Client: The target is a UspA-like universal stress protein from Halobacteria. Its sequence: MHYLVAVDGSEPSDGALDHALMLSAALDASLTVAYAVEPNAVEPNADGDDSLYTEDPDDAEARGERIVADATGRAAENGVDAEAVLLYGDAVETITAYAAENGVDGIVVGHRGLSDRVEGMVGSVAKRLVANAAVPVTVVR

The starting nanobody: QLQLVESGGGLVQAGGSMRLSCAASRNVDIAKVGWHRQAPGKQRELVAKIFLGKTTYADSVKGRFTISRDNTKNTVYLQMNSLKVEDTAVYYCAAPLYYSYFSYWGQGTQVTVSS

Modelled complex:
Amino acid sequence: MHYLVAVDGSEPSDGALDHALMLSAALDASLTVAYAVEPNAVEPNADGDDSLYTEDPDDAEARGERIVADATGRAAENGVDAEAVLLYGDAVETITAYAAENGVDGIVVGHRGLSDRVEGMVGSVAKRLVANAAVPVTVVR
Amino acid sequence: QLQLVESGGGLVQAGGSMRLSCAASRNVDIAKVGWHRQAPGKQRELVAKIFLGKTTYADSVKGRFTISRDNTKNTVYLQMNSLKVEDTAVYYCAAPLYYSYFSYWGQGTQVTVSS
């Protein structure tokens, strides 16, 4: 058994990670922690009149490196030797492709990500993963 | 699995130009790809990279080299102008596997700049 947990540094993704760690330990399954590198929109200066810029890709990558390092550190504290991956591009497209190519049996994801606006609703990444993944998706509240 | 194949190297006189090509063997998203070089007796160094639309160059090649890609051909190019004897090296195309560091490397193509 091989599980993938999608993380983004949000509280829901931390909960998803905790659930995935419990599953992996209970089932003696392998775990991959995945983060999709997507540069954020960034204000160009304090004036506020300029158009938004896309975040420096190197900064977005560095943020992802910290997130997966934190996640694998938490996994190790719980006796789970997780692999970390950075995926480059849209979270749903890259996670579903990775899962298909690497023998992932299930995907674990938080019900919302950092960018989701509506409290208490399932975010777009979780909905799209459920709709598009070829394997079971566990959405963790 | 991803394979990267470099081509376009050879002998060129100083001041000349040359274009290197790096063809990817698969439908893999190569959102981050770079050219590195290794001169005899030297460590491998990054020359240029493309990462999600951002280009980055080593100081020694800025203004002379241009990295570009053709998404329809799954190919990355390095246009090298105003070549110097110091640019003589084996040039490698590289891309990451699933992390920040470069994991997939081509076999390299020799560039020799004669005075």

Where does it sit?

Consultant: Across an acidic helix bearing target Asp58, Glu61 and Glu65, and a strand running through target Leu86 and Tyr88. All structures and binding outcomes here are computed, not measured. Each candidate is compared with the parent, the best design so far.

Client: Binder Tyr99 in CDR3 rests on target Leu86, and its backbone hydrogen-bonds to target Tyr88. Is Tyr99Pro an improvement?

Consultant: No, it's a predicted step backward, with no reliable placement on the target. Proline lacks a backbone NH and restricts the loop, which may disrupt that bond.

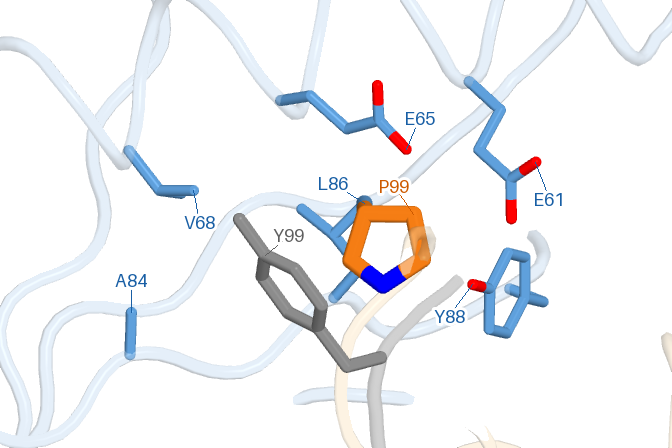
Tyr99Pro (old side chain gray, new orange) with target Leu86 and Tyr88 (blue). Only one of the repeated predictions is pictured each time, with dashes for its possible hydrogen bonds; the discussion ignores those that don't recur across predictions.

Client: Would Tyr99Gly, at the same spot, tighten or loosen the grip?

Consultant: Neither, the prediction says. The Leu86 contact goes but the backbone bond stays, suggesting that the ring contributes little.

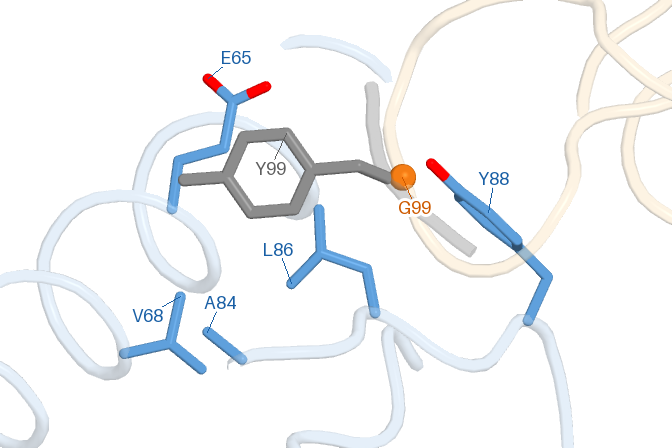
Tyr99Gly with target Leu86 and Tyr88.

Client: Binder Tyr98 in CDR3 lies against target Val85, Leu87 and the target's own Tyr98, pairs backbones with Leu86 and hydrogen-bonds to Asn102. What consequence does Tyr98Val have?

Consultant: Predicted binding becomes weaker, and no convincing complex forms. Valine is probably too short to span that patch.

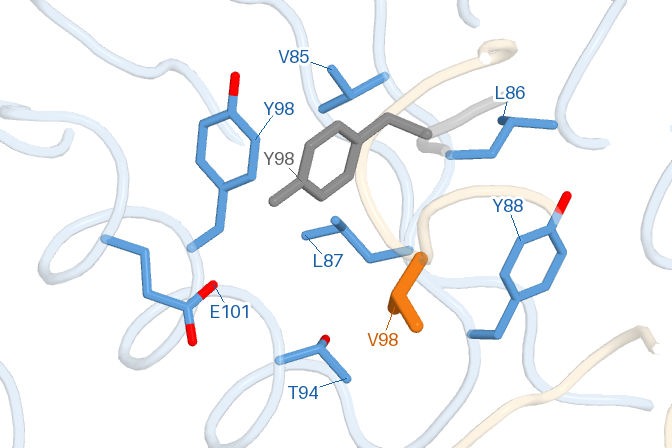
Tyr98Val, overlaid on the parent's pose, with target Val85, Leu87 and Tyr98.

Client: Binder Lys49 in CDR2 forms a salt bridge with target Asp58. What's the verdict on Lys49Asn?

Consultant: Unfavorable: much weaker predicted binding, with the nanobody's position uncertain. Short, neutral asparagine presumably cannot replace the charge pairing.

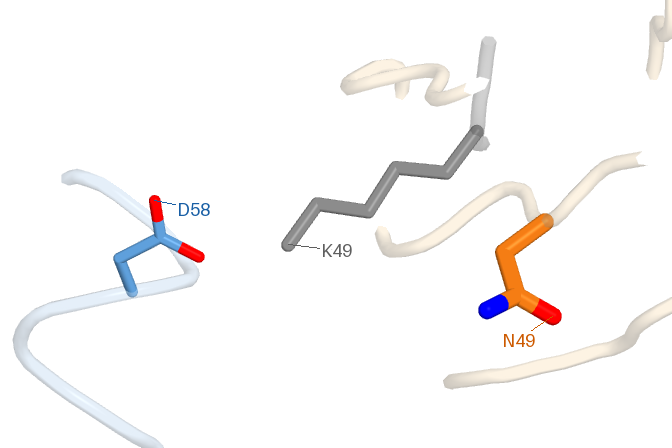
Lys49Asn with target Asp58.

Client: Binder Lys32 in CDR1 makes a salt bridge to target Glu61. Should I expect Lys32Gln to leave binding intact?

Consultant: Expect a large change for the worse. No dependable pose emerges, plausibly because glutamine offers this acidic helix no positive charge.

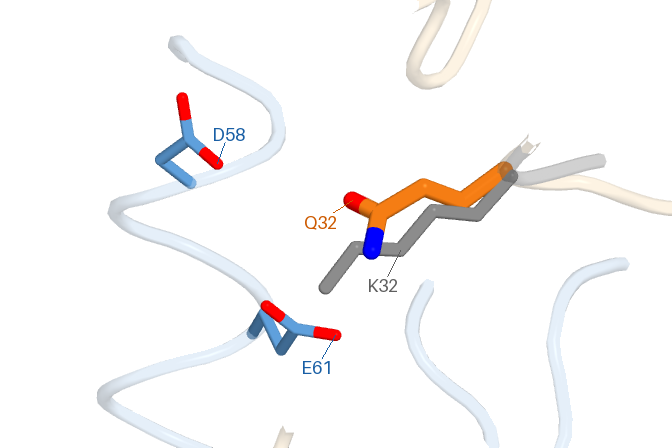
Lys32Gln, overlaid on the parent's pose, with target Asp58 and Glu61.

Client: Characterize the effect of Lys32Arg, at that same bridge.

Consultant: Unfavorable: modelled binding suffers badly, again without a settled pose. Charge alone seems insufficient, and arginine's broad tip may not fit where lysine's does.

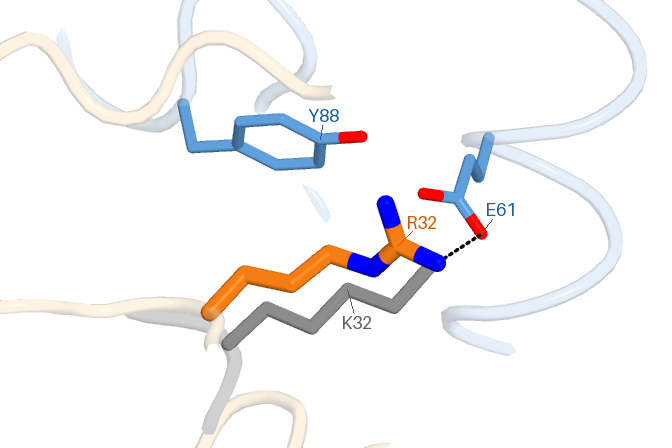
Lys32Arg with target Glu61 and Tyr88.

Client: Back to binder Tyr99, by target Leu86 and Tyr88. Is Tyr99Thr an improvement?

Consultant: Yes, a predicted improvement, and this candidate becomes the parent. Threonine gives up Leu86 but keeps the backbone bond. Binder Lys32 and Pro96 now touch target Tyr88, and binder Val28 reaches target Thr94. A compact, branched residue may help the loop seat.

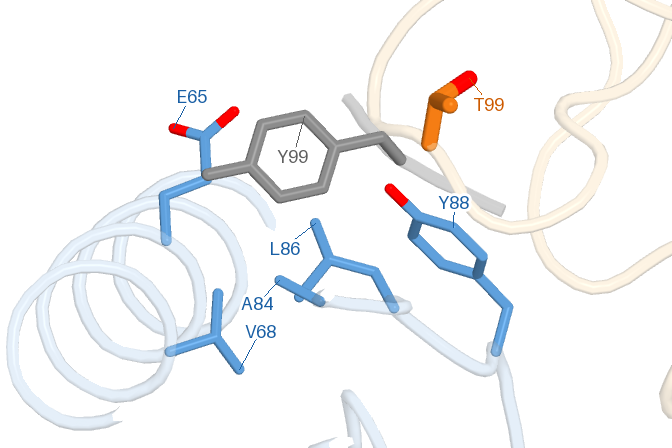
Tyr99Thr with target Leu86 and Tyr88.

Client: In this parent, binder Tyr98 keeps its contacts and also leans on target Asn102. Would Tyr98Val tighten or loosen the grip here?

Consultant: Loosen it greatly, by prediction. Valine only grazes target Ala84, Val85 and Leu86, and binder Thr99 loses its bond to target Tyr88. The large ring probably anchors its neighbors too.

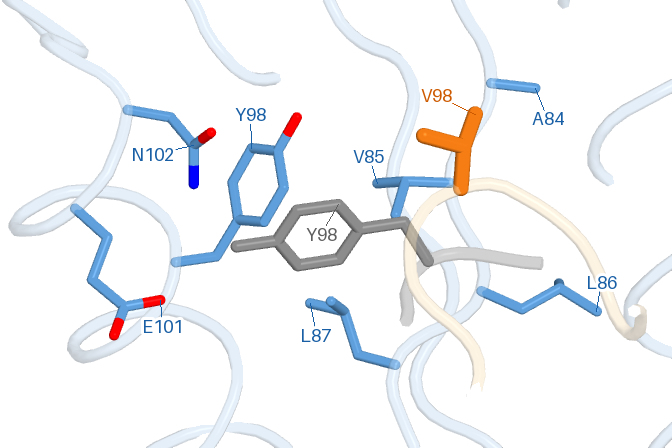
Tyr98Val with target Ala84, Val85 and Leu86.

Client: Binder Ser100 in CDR3 sits against target Glu61 and Glu65, hydrogen-bonding to the latter. What does Ser100Asp do?

Consultant: Computed binding becomes far weaker, with no trustworthy placement. The glutamates likely repel the added negative charge.

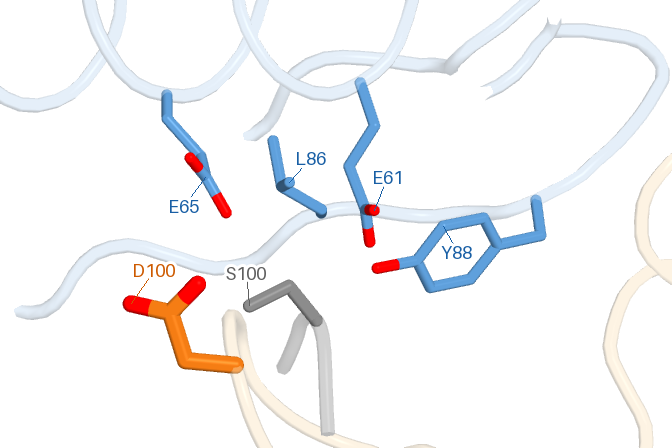
Ser100Asp with target Glu61 and Glu65.

Client: What's the verdict on Ser100Gly, beside those glutamates?

Consultant: Unfavorable: far weaker predicted binding. Glycine makes a backbone hydrogen bond to target Tyr88 but loses the glutamate contacts, suggesting that serine's hydroxyl matters.

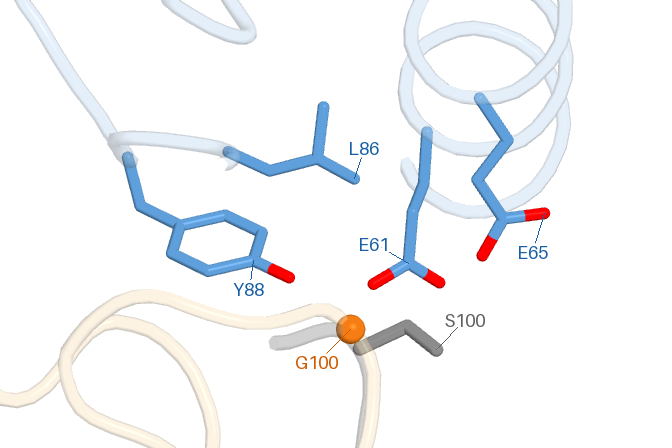
Ser100Gly with target Glu61, Glu65 and Tyr88.

Client: Returning to binder Tyr98, stretched from the target strand to Asn102, should I expect Tyr98Ile to change binding?

Consultant: Yes, expect it to be much worse. Backbone pairing with target Leu86 survives, but the side-chain contacts vanish, as does binder Thr99's bond. A hydrophobic side chain apparently isn't enough without tyrosine's reach or hydroxyl.

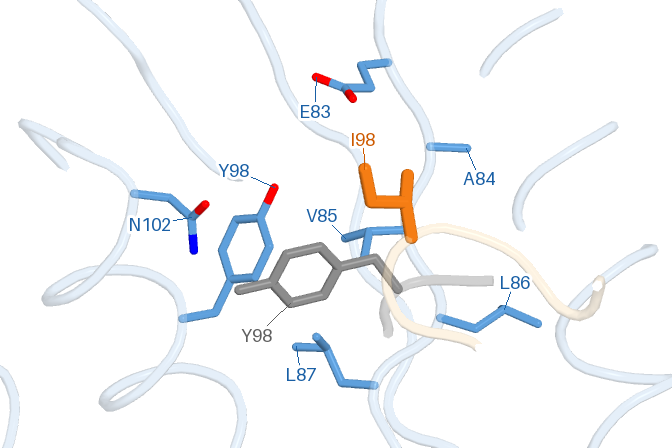
Tyr98Ile with target Leu86, Leu87, Tyr98 and Asn102.

Client: Characterize Ser100Thr, where the binder's serine meets target Glu61 and Glu65.

Consultant: Unfavorable: predicted binding suffers greatly. Threonine keeps serine's contacts and adds target Leu86, so the local contacts don't explain it. Binder Val28, Lys32 and Pro96 lose their recently gained packing, so perhaps the extra methyl shifts the fit.

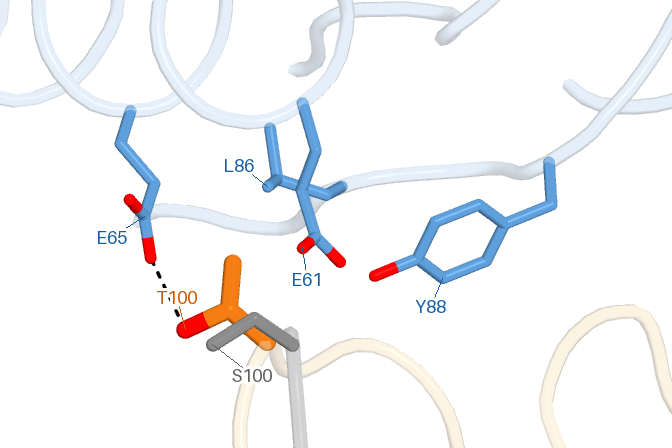
Ser100Thr with target Glu61, Glu65 and Leu86.

Client: Binder Phe51 in CDR2 nestles among target Val37, Pro57, Asp58, Glu61 and Tyr88. Is Phe51Pro an improvement?

Consultant: No, it's a large predicted step backward, leaving no clear binding pose. Proline probably cannot fill the space between helix and strand, and may distort the loop.

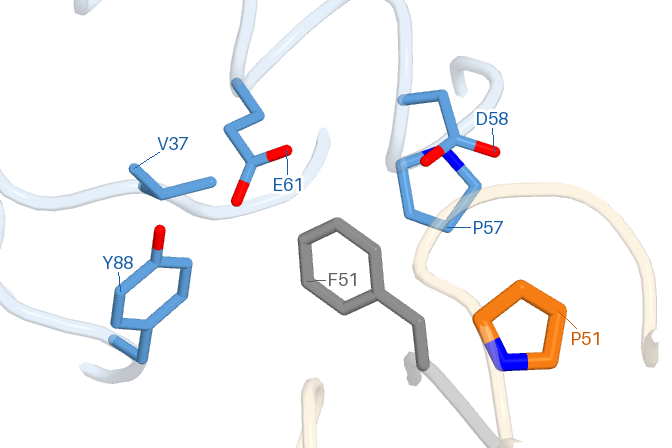
Phe51Pro, overlaid on the parent's pose, with target Pro57, Glu61 and Tyr88.

Client: Binder Asp29 in CDR1 has no consistent target contact. Would Asp29Arg tighten or loosen the grip?

Consultant: Neither, as modelled, so the parent stays. Arginine forms a salt bridge with target Glu93, while binder Val28 and Lys32 lose their packing on target Thr94 and Tyr88. Gain and loss may cancel.

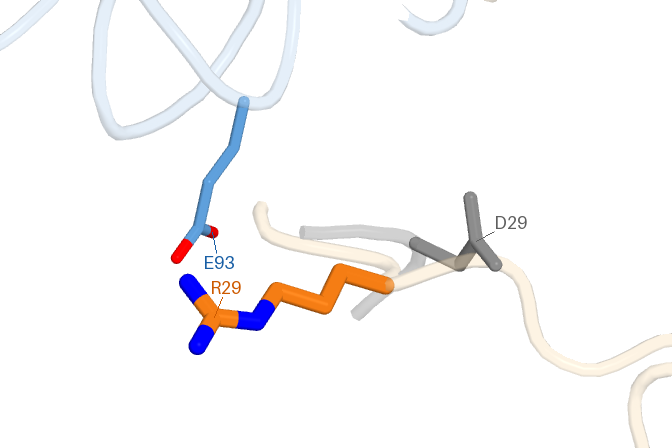
Asp29Arg with target Glu93.

Client: Next door, binder Ile30 also lacks a lasting contact. What consequence does Ile30Asn have?

Consultant: Predicted binding becomes stronger, and the mutation joins Tyr99Thr in the parent. Asparagine settles against target Tyr88 and Gly89, which seems to outweigh losing those same Val28 and Lys32 contacts.

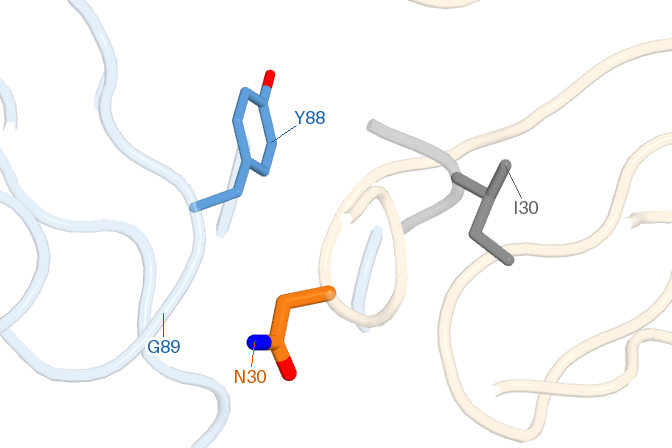
Ile30Asn, with the old binder overlaid on the new pose, beside target Tyr88 and Gly89.

Client: Binder Leu52 in CDR2 touches target Pro39 and Pro57. What's the verdict on Leu52Phe?

Consultant: Favorable: stronger predicted binding, so it is kept. The ring retains both prolines and reaches target Val37, Tyr88 and Gly89, probably covering this nonpolar patch more fully. Binder Asn30 trades its Gly89 contact for a hydrogen bond to the backbone of target Tyr88, which binder Pro96 no longer touches.

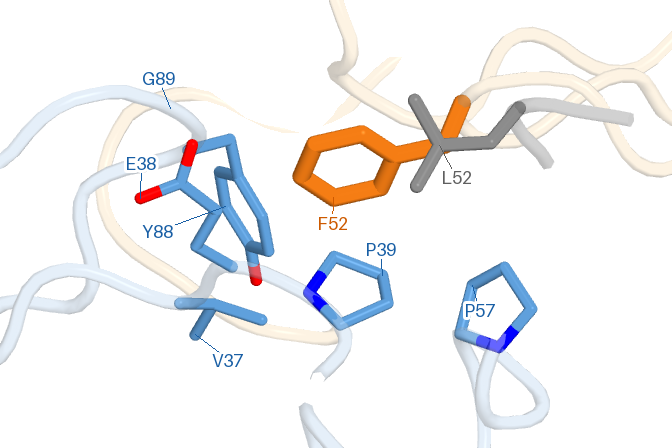
Leu52Phe with target Val37, Pro39, Pro57, Tyr88 and Gly89.

Client: Which candidate ranks highest overall?

Consultant: The one combining Ile30Asn, Leu52Phe and Tyr99Thr. It is predicted to bind far better than the start, with a confidently modelled interface. Its sequence: QLQLVESGGGLVQAGGSMRLSCAASRNVDNAKVGWHRQAPGKQRELVAKIFFGKTTYADSVKGRFTISRDNTKNTVYLQMNSLKVEDTAVYYCAAPLYTSYFSYWGQGTQVTVSS

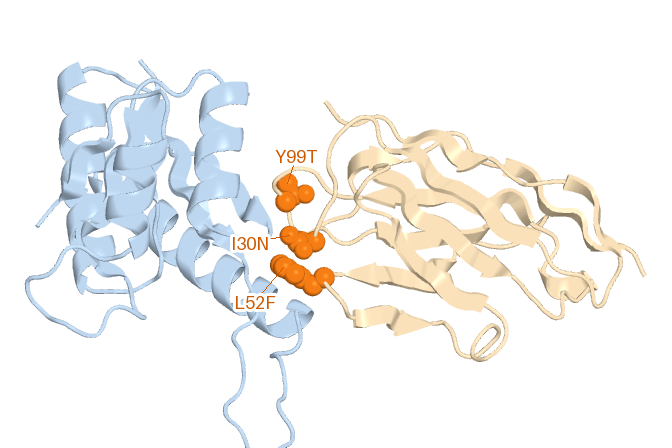
The final complex, target pale blue and binder pale orange, with side chains that differ from the start as orange spheres.

Client: So what does this target want from a binder?

Consultant: Along its acidic helix, the predictions favor binder Lys32 and Lys49, paired with target Glu61 and Asp58, and the small hydroxyl-bearing Ser100 facing target Glu65. Binder Lys54 also bridges to target Asp56 and Asp58, and binder Arg26 to target Glu101, though no mutation tests either.

Along the strand, they favor tyrosine at binder position 98, combining backbone pairing with broad packing. At 99 the backbone bond seems to matter more than bulk, and threonine does best of those tried. Around target Tyr88, they favor aromatic rings at binder 51 and 52 and a polar asparagine at 30.

In the binder, they argue against proline at 51 or 99, valine or isoleucine at 98, neutral replacements at 32 or 49, and aspartate or glycine at 100. Even the conservative-looking Lys32Arg and Ser100Thr carry large predicted costs, so shape appears to count alongside charge and hydrogen bonding.